Side-chain replacements in a nanobody against a Paraburkholderia OmpA family protein

The target, an OmpA family protein from Paraburkholderia or possibly one domain of it: MKGIRQLHINGYTDRLGSDAYNQQLSLQRAQTVREYLRNHGVTLPITAQGYGKANPLAECPRKKRDELVQCLAPNRRVEIDFVRDQG

The starting nanobody: QVQLQESGGGLVQAGGSLRLSCAASGGIDSRYTVGWFRQAPGKEREFVAASTWSGDRTYYADSVRGRFTISRDNAKNTVYLEMNSLKPEDTAVYYCAALFRIGGAPKVPPLYLFWGQGTQVTVSS

A model of the two together, with the target as the first chain:
């Protein structure tokens, strides 16, 4: 309807944990969203990618453990990018 | 940690009303959307309603539009679901959940990474 030709689903983590763990977790988050959309009628091409701790929205320097986990919460997310026709 | 706690569930007769509360803690602010979902036995979890924490956008499933109202009290970090004209088919466990930023799809459950434990709503005929 709105000229959307594909979806990109991008998963992210905070910086806690190993890079390998974060890469896998972020990918799993994106794949779960892709599976949901496919099972609920979305027929557009969908990519799902995990980016681990990349692109942080919060840095949270010098926080103690409990405050750090809370402060980093915005980084734990999945985003959907709607790719439109370039008219 | 971001934590969500539902309350206000219970038993009510058809046609009745309930108000559910979702108390948020652990750094939820105006960048989060809070959504309500429900799951009846043997059914898939389904979207009910969502509101941006700032309140500038609200969303409702067609099955509840006109009967349910989502609202919030930012001073108490609490989101409410006012449920009126309840029907037996509204019987379910109701969950609140949080999604960082509106990604354009507030009805998609796996986008929500923070979930409450649920509160039971039972509507008898």
């Amino acid at each position: 309807m709105k000229g959307i030709r594909q979806l990109h689903i991008n998963g992210y983590t905070d910086r806690l944990g190993s890079d390998a763990y974060n890469q896998q977790l972020s990918l799993q988050r994106a794949q779960t969203v892709r599976e949901y959309l496919r099972n609920h009628g979305v027929t557009l091409p969908i990519t799902a990618q995990g980016y681990g701790k990349a692109n942080p929205l919060a840095e949270c320097p010098r926080k103690k453990r409990d405050e750090l986990v809370q402060c980093l919460a915005p980084n734990r997310r999945v985003e959907i990018d709607f790719v439109r026709d370039q008219g | 940690q971001v934590q969500l706690q539902e309350s206000g569930g219970g038993l009510v007769q058809a046609g009745g009303s309930l108000r559910l509360s979702c108390a948020a803690s652990g750094g939820i602010d105006s960048r989060y959307t809070v959504g309500w979902f429900r799951q009846a036995p043997g059914k898939e979890r389904e979207f009910v309603a969502a509101s941006t924490w700032s309140g500038d956008r609200t969303y409702y499933a067609d099955s509840v539009r006109g009967r349910f109202t989502i609202s919030r009290d930012n001073a108490k970090n609490t989101v409410y679901l006012e449920m009126n004209s309840l029907k037996p088919e509204d019987t379910a466990v109701y969950y609140c959940a949080a999604l960082f930023r509106i990604g354009g799809a507030p009805k998609v459950p796996p986008l929500y990474l923070f979930w409450g434990q649920g509160t039971q709503v039972t509507v008898s005929s």

The site spans helices and a strand of the target, and the binder meets it mainly through CDR3. Binder Val108, Pro109, Pro110 and Leu111 cover a largely hydrophobic patch formed by target Thr32, Val33, Tyr36, Leu37, Val78 and Ile80. Binder Leu113 lies against target Arg29, Arg76 and Arg77, and binder Phe100 against target Leu57 and Pro74. From the framework, Gln1 touches target Val69 and Glu44 hydrogen-bonds to target His40. All structures and binding effects here come from computation, not measurement.

Each candidate is made from the parent, the best design so far, and replacements always refer to the binder.

With V108G/P109L, the binder's predicted hold on the target loosens sharply. In the parent, both CDR3 residues rest on target Tyr36, and Val108 also reaches target Leu37. The candidate has no reliable pose. Glycine removes a hydrophobic side chain and leucine frees a backbone that proline restrains, so both packing and loop shape may suffer.

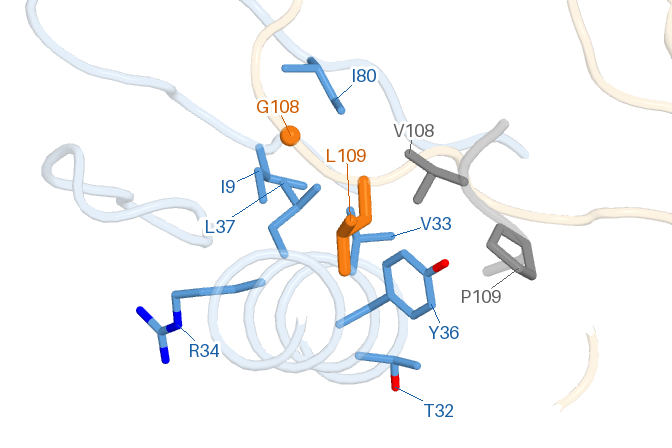
V108G/P109L laid onto the parent's pose, with old side chains gray, new ones orange and target residues, including Tyr36 and Leu37, blue. Throughout, dashed lines are the polar contacts of just the one model drawn; the text goes by what most predictions agree on, which may be fewer bonds.

Computed against the parent, Y32W/A105L is positive for binding. In CDR1, Tyr32 only grazes target Ala73 and Pro74, whereas the broader tryptophan ring packs against both. In CDR3, Ala105 hardly reaches target Ile80, whereas leucine settles on target Ile80 and Phe82. Both plausibly bury more nonpolar surface, though their contributions cannot be separated. This candidate becomes the parent.

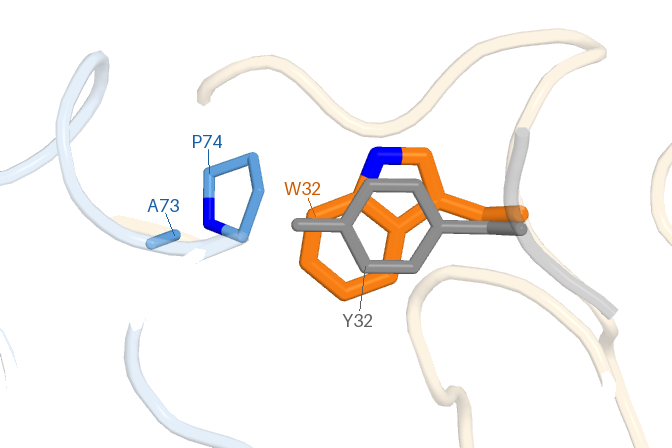
Y32W beside target Ala73 and Pro74.

Introduced into this binder, L105W/L113Y is a large setback for predicted binding. Trp105 keeps target Ile80 and Phe82 and adds Leu37. Tyr113 keeps target Arg29 and Arg77, hydrogen-bonds to the former and adds Arg76, which binder Phe114 loses. These mostly richer contacts do not explain the result.

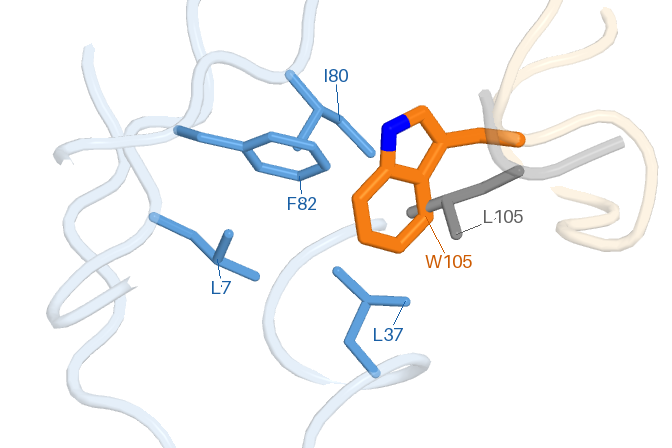
L105W among target Leu7, Leu37, Ile80 and Phe82.

In the model, L111M/L113D seems to hurt binding badly. Met111 retains leucine's contacts with target Val33, Val78 and Ile80, but Asp113 only brushes the target arginines, where leucine packs against Arg29 and Arg77. Binder Phe114 loses target Arg76, while binder Arg101 and Leu105 gain target Glu79 and Leu37, respectively. An acid might look suited to arginines, but their nonpolar stems may be the surface that matters here.

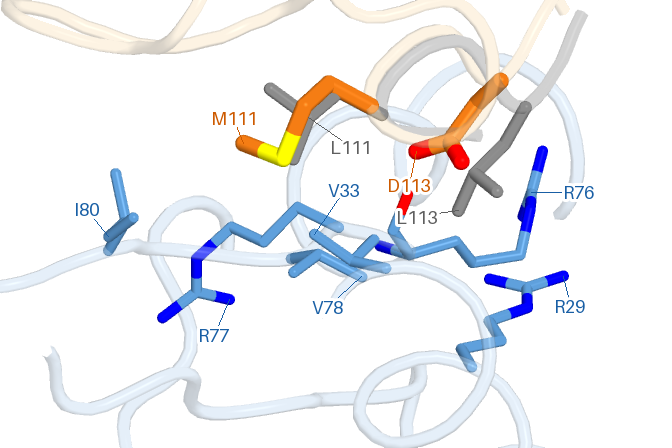
L111M/L113D with target Arg29, Val33, Arg76, Arg77, Val78 and Ile80.

When G26D/P110G is introduced into the parent, predicted binding is greatly weakened. Gly26 in CDR1 is only just in touch with target Gln70, while Pro110 sits on target Thr32, Val33 and Tyr36. The candidate cannot be placed with confidence. Losing the proline ring's packing and rigidity is a plausible cause, although the new charge could contribute.

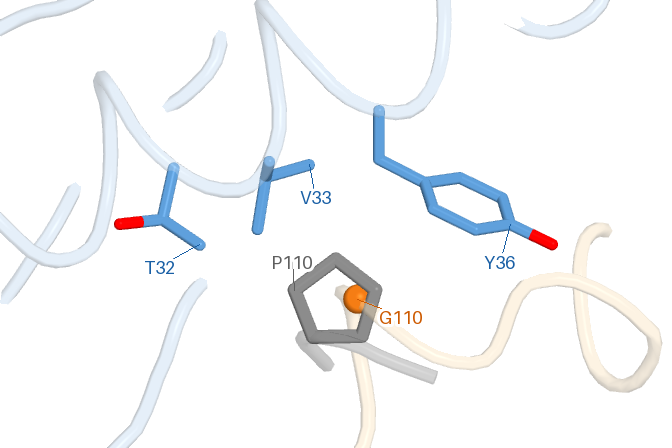
P110G beside target Thr32, Val33 and Tyr36.

With L113T/F114L, the modelled hold on the target is about the same, and the parent is kept. Thr113 gives up packing on target Arg29 and Arg77 for glancing contact with Arg76 and Arg77. Leu114 keeps phenylalanine's contact with target Ala73 but loses Arg76, and binder Gln3 picks up target Gln70. This end of CDR3 apparently tolerates smaller, uncharged side chains.

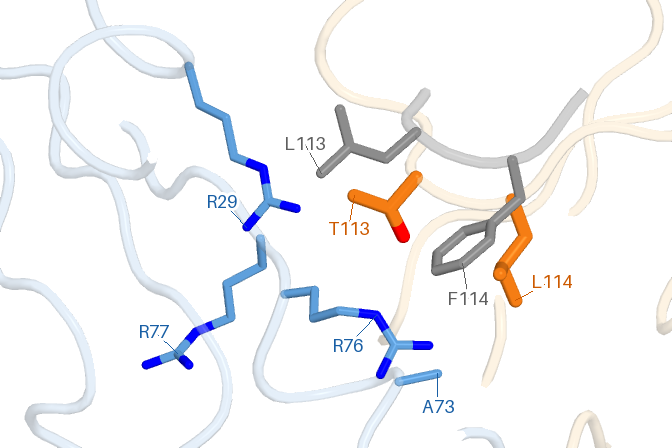
L113T/F114L with target Arg29, Ala73, Arg76 and Arg77.

The computed outcome for V108L/P109I is strongly negative for binding. The parent's packing on target Tyr36 and Leu37 gives way to an uncertain pose. Both new residues are hydrophobic, which suggests that this stretch also needs a particular size or backbone shape.

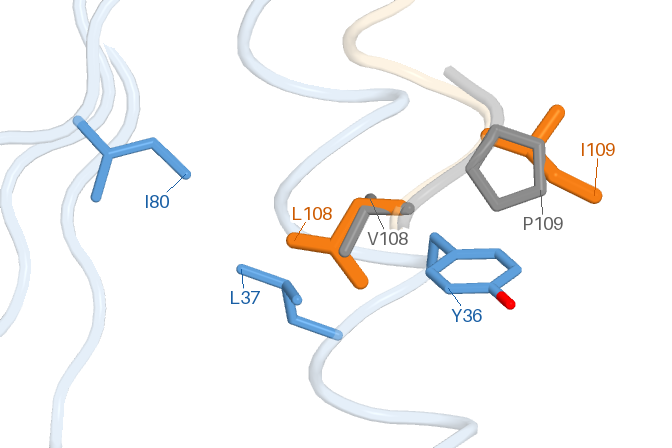
V108L/P109I laid onto the parent's pose near target Tyr36, Leu37 and Ile80.

L105I/L111W is a major setback for modelled binding. The parent's Leu105 lies on target Ile80 and Phe82, and its Leu111 fits between helix and strand at target Val33, Val78 and Ile80. No dependable pose emerges for the candidate. Tryptophan may be too large for that space, and isoleucine's branch near the backbone may also disturb the loop.

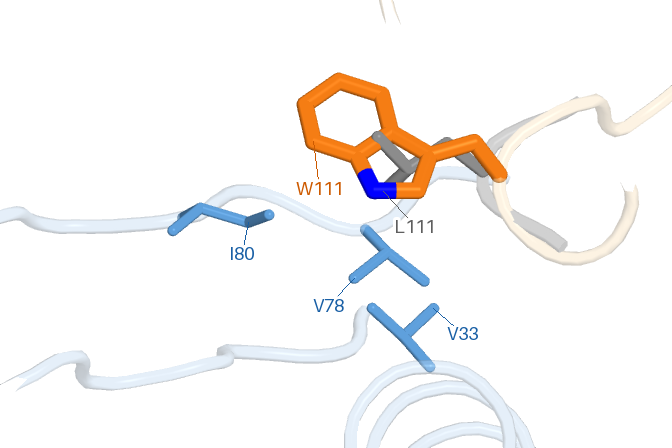
L111W laid onto the parent's pose against target Val33, Val78 and Ile80.

R101N/G103A seems to hurt predicted binding severely. Arg101 in CDR3 leans on target Leu57, whereas the shorter asparagine finds no lasting contact. Gly103 skims target Ile80 and Phe82, and alanine skims only Phe82. Such modest contact changes do not readily account for so large a loss.

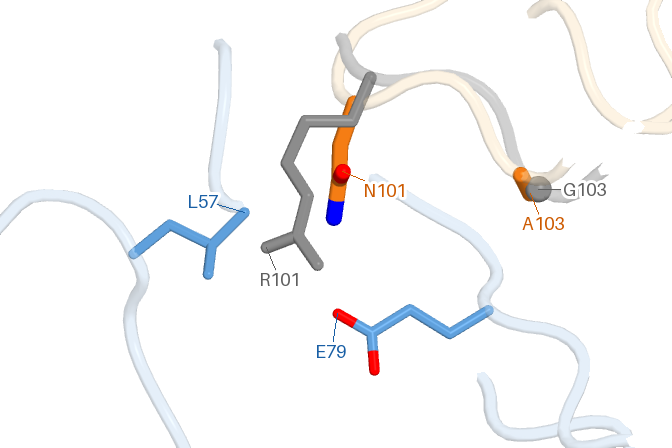
R101N/G103A with target Leu57 and Glu79.

When L105F/L111N enters the parent, computed binding is much weakened, and the pose becomes unreliable. Asparagine puts a polar amide where Leu111 meets target Val33, Val78 and Ile80, whose side chains offer no hydrogen bonds. That is a likely cost, but the bulkier Phe105 could also fit poorly at target Ile80 and Phe82.

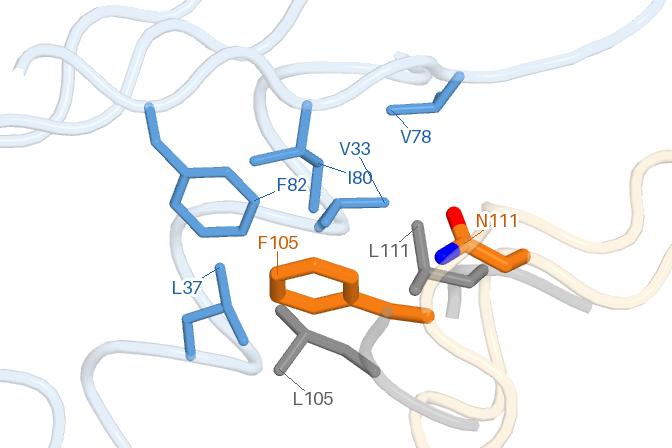
L105F/L111N with target Val33, Leu37, Val78, Ile80 and Phe82.

With F100R/P110G, the expected hold on the target loosens greatly, leaving no trustworthy pose. A flexible, charged side chain replaces the aromatic ring on target Leu57 and Pro74, while the proline on target Thr32, Val33 and Tyr36 is removed. Either loss of nonpolar packing could be responsible.

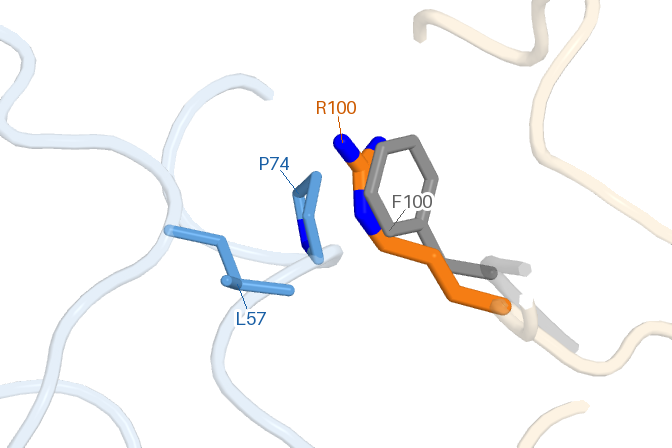
F100R laid onto the parent's pose beside target Leu57 and Pro74.

Computed against the parent, P110H/L113H is heavily negative for binding, with no settled pose. Polar rings replace the proline on target Thr32, Val33 and Tyr36 and the leucine on target Arg29 and Arg77. Histidine probably reproduces neither the proline's compact shape nor the leucine's nonpolar surface.

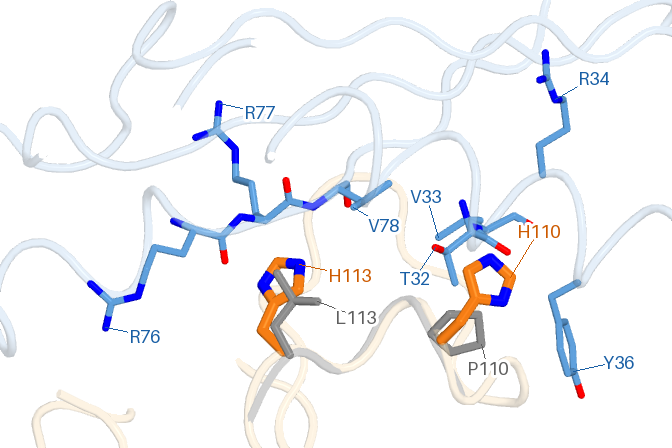
P110H/L113H laid onto the parent's pose, with target residues including Val33, Tyr36, Arg76 and Arg77.

Introduced into this binder, W32Y/P110G is a severe setback for predicted binding, and its pose is uncertain. It gives up the tryptophan on target Ala73 and Pro74 along with the proline on the target helix. Because the starting design has a defined interface with Tyr32, the glycine is the likelier reason for the lost pose.

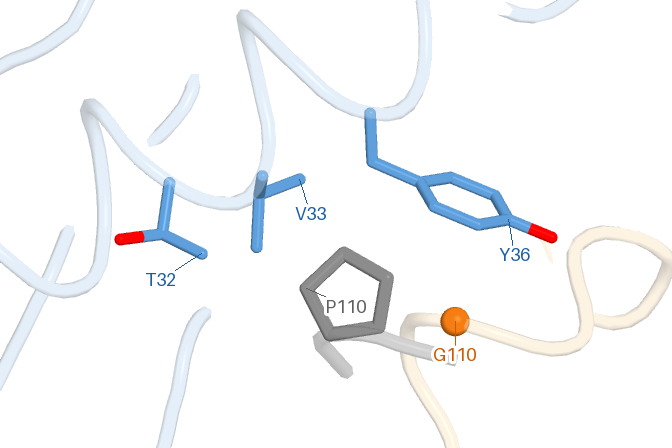
P110G with target Thr32, Val33 and Tyr36.

In the model, W32M/P110A seems to do great harm to binding, and no convincing pose remains. Methionine lacks the flat ring that covers target Ala73 and Pro74. Alanine offers target Thr32, Val33 and Tyr36 only a methyl group, and presumably restrains the loop less than proline does.

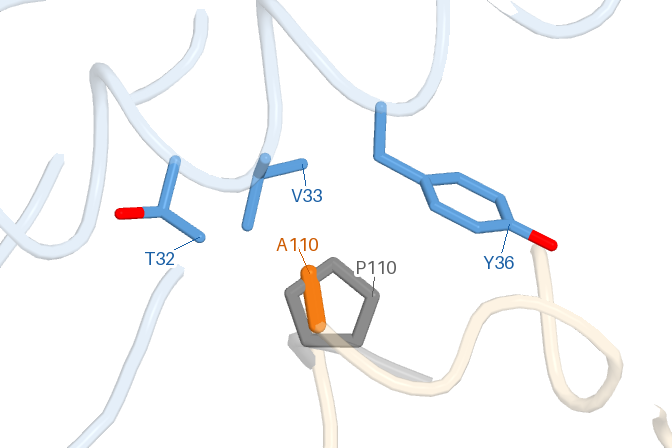
P110A laid onto the parent's pose at target Thr32, Val33 and Tyr36.

When R101N/L111M is introduced, predicted binding is essentially unchanged, and the parent stays. Asn101 loses target Leu57, Met111 preserves the packing on target Val33, Val78 and Ile80, and binder Leu105 gains target Leu37. Tolerance of this pair points to their earlier partners, G103A and L113D, as the probable sources of those losses, provided the effects roughly add.

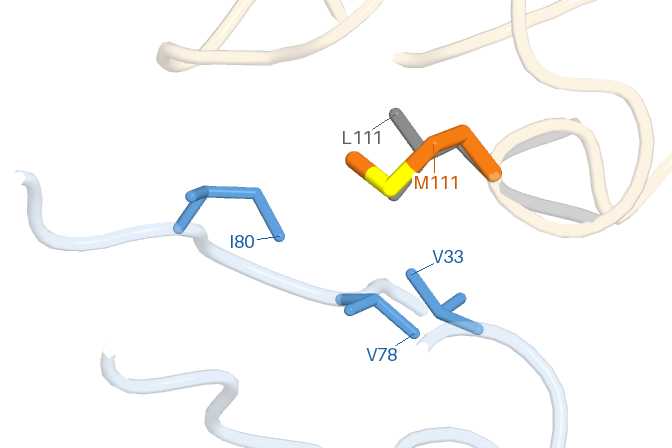
L111M against target Val33, Val78 and Ile80.

With G26S/G103K, the predicted hold on the target tightens. Ser26 turns glycine's faint contact with target Gln70 into a hydrogen bond, a natural pairing for a small polar residue and an amide. Lys103 makes no steady contact, where glycine skims target Ile80 and Phe82. The hydrogen bond is the visible gain, but neither replacement is tested alone, and evidently position 103 need not be glycine. Both are carried forward into the new parent.

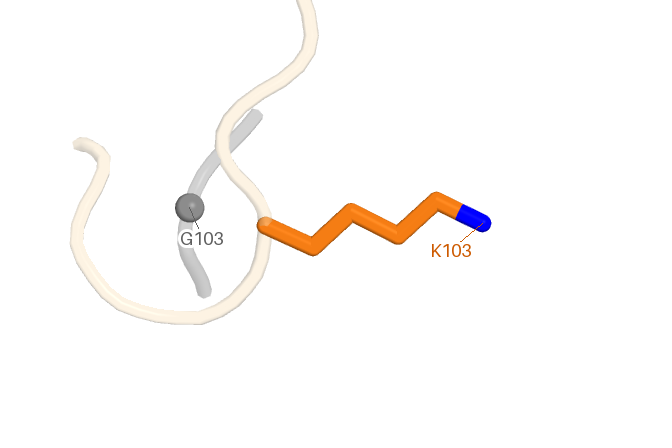
G103K, with the old binder laid onto the new pose and no target residue close enough to draw.

The computed outcome for P110M/L113W is sharply negative for binding. The parent's Pro110 rests on target Val33 and Tyr36 and its Leu113 on the three target arginines, but the candidate has no reliable placement. Methionine may loosen the loop, and tryptophan may crowd the arginines.

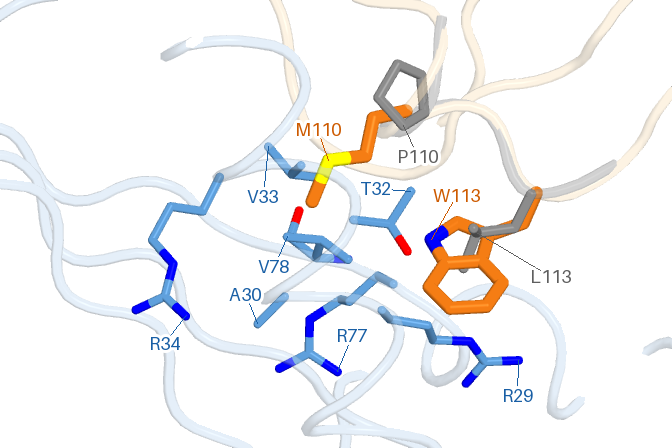
P110M/L113W laid onto the parent's pose, with target residues including Arg29, Thr32, Val33 and Arg77.

In this binder, W32M/P110W is a large setback for expected binding, again without a clear pose. It removes the ring on target Ala73 and Pro74 and puts a bulky one where proline meets target Val33 and Tyr36. Extra hydrophobic area appears to be no substitute for the proline's fit, though Met32 may share the blame.

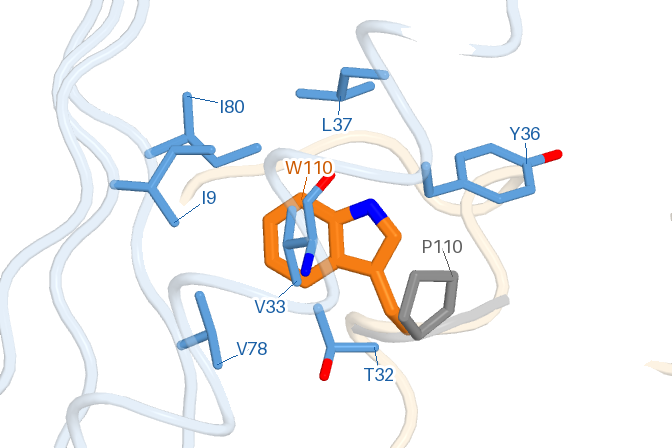
P110W laid onto the parent's pose, with target residues including Val33, Tyr36 and Leu37.

The best design overall carries G26S/Y32W/G103K/A105L. It has a confidently modelled interface and is predicted to bind far better than the starting nanobody.

Its sequence: QVQLQESGGGLVQAGGSLRLSCAASSGIDSRWTVGWFRQAPGKEREFVAASTWSGDRTYYADSVRGRFTISRDNAKNTVYLEMNSLKPEDTAVYYCAALFRIKGLPKVPPLYLFWGQGTQVTVSS

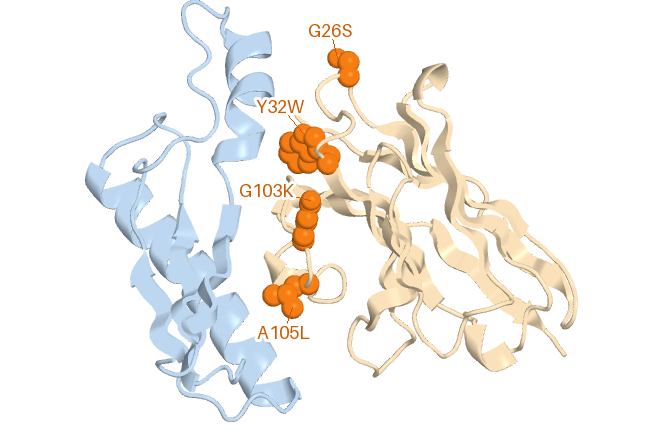
The whole final complex, with the target pale blue, the binder pale orange and side chains that differ from the start as orange spheres.

The predictions favor a binder whose CDR3 fits closely over target Val33, Tyr36, Leu37, Val78 and Ile80, using Val108, Pro109, Pro110 and leucine or methionine at 111. Pro110 has the most consistent support, since every candidate lacking it fares far worse, although each also carries a second replacement. Around that core, the favored design puts Leu105 on target Ile80 and Phe82, and the aromatic Trp32 and Phe100 around target Pro74. Its hydrogen bonds run from binder Ser26 to target Gln70 and from binder Glu44 to target His40.

Beside the target arginines, the predictions favor binder Leu113 and Phe114, or threonine and leucine as a pair, while candidates with aspartate or an aromatic ring at 113 fare poorly. With the same caution about paired replacements, they argue against reshaping binder positions 108 to 110, against tryptophan or asparagine at 111, against aromatic residues or isoleucine at 105, and against alanine at 103. The predicted gains come with keeping the hydrophobic core intact and turning marginal contacts around it into packing or a hydrogen bond.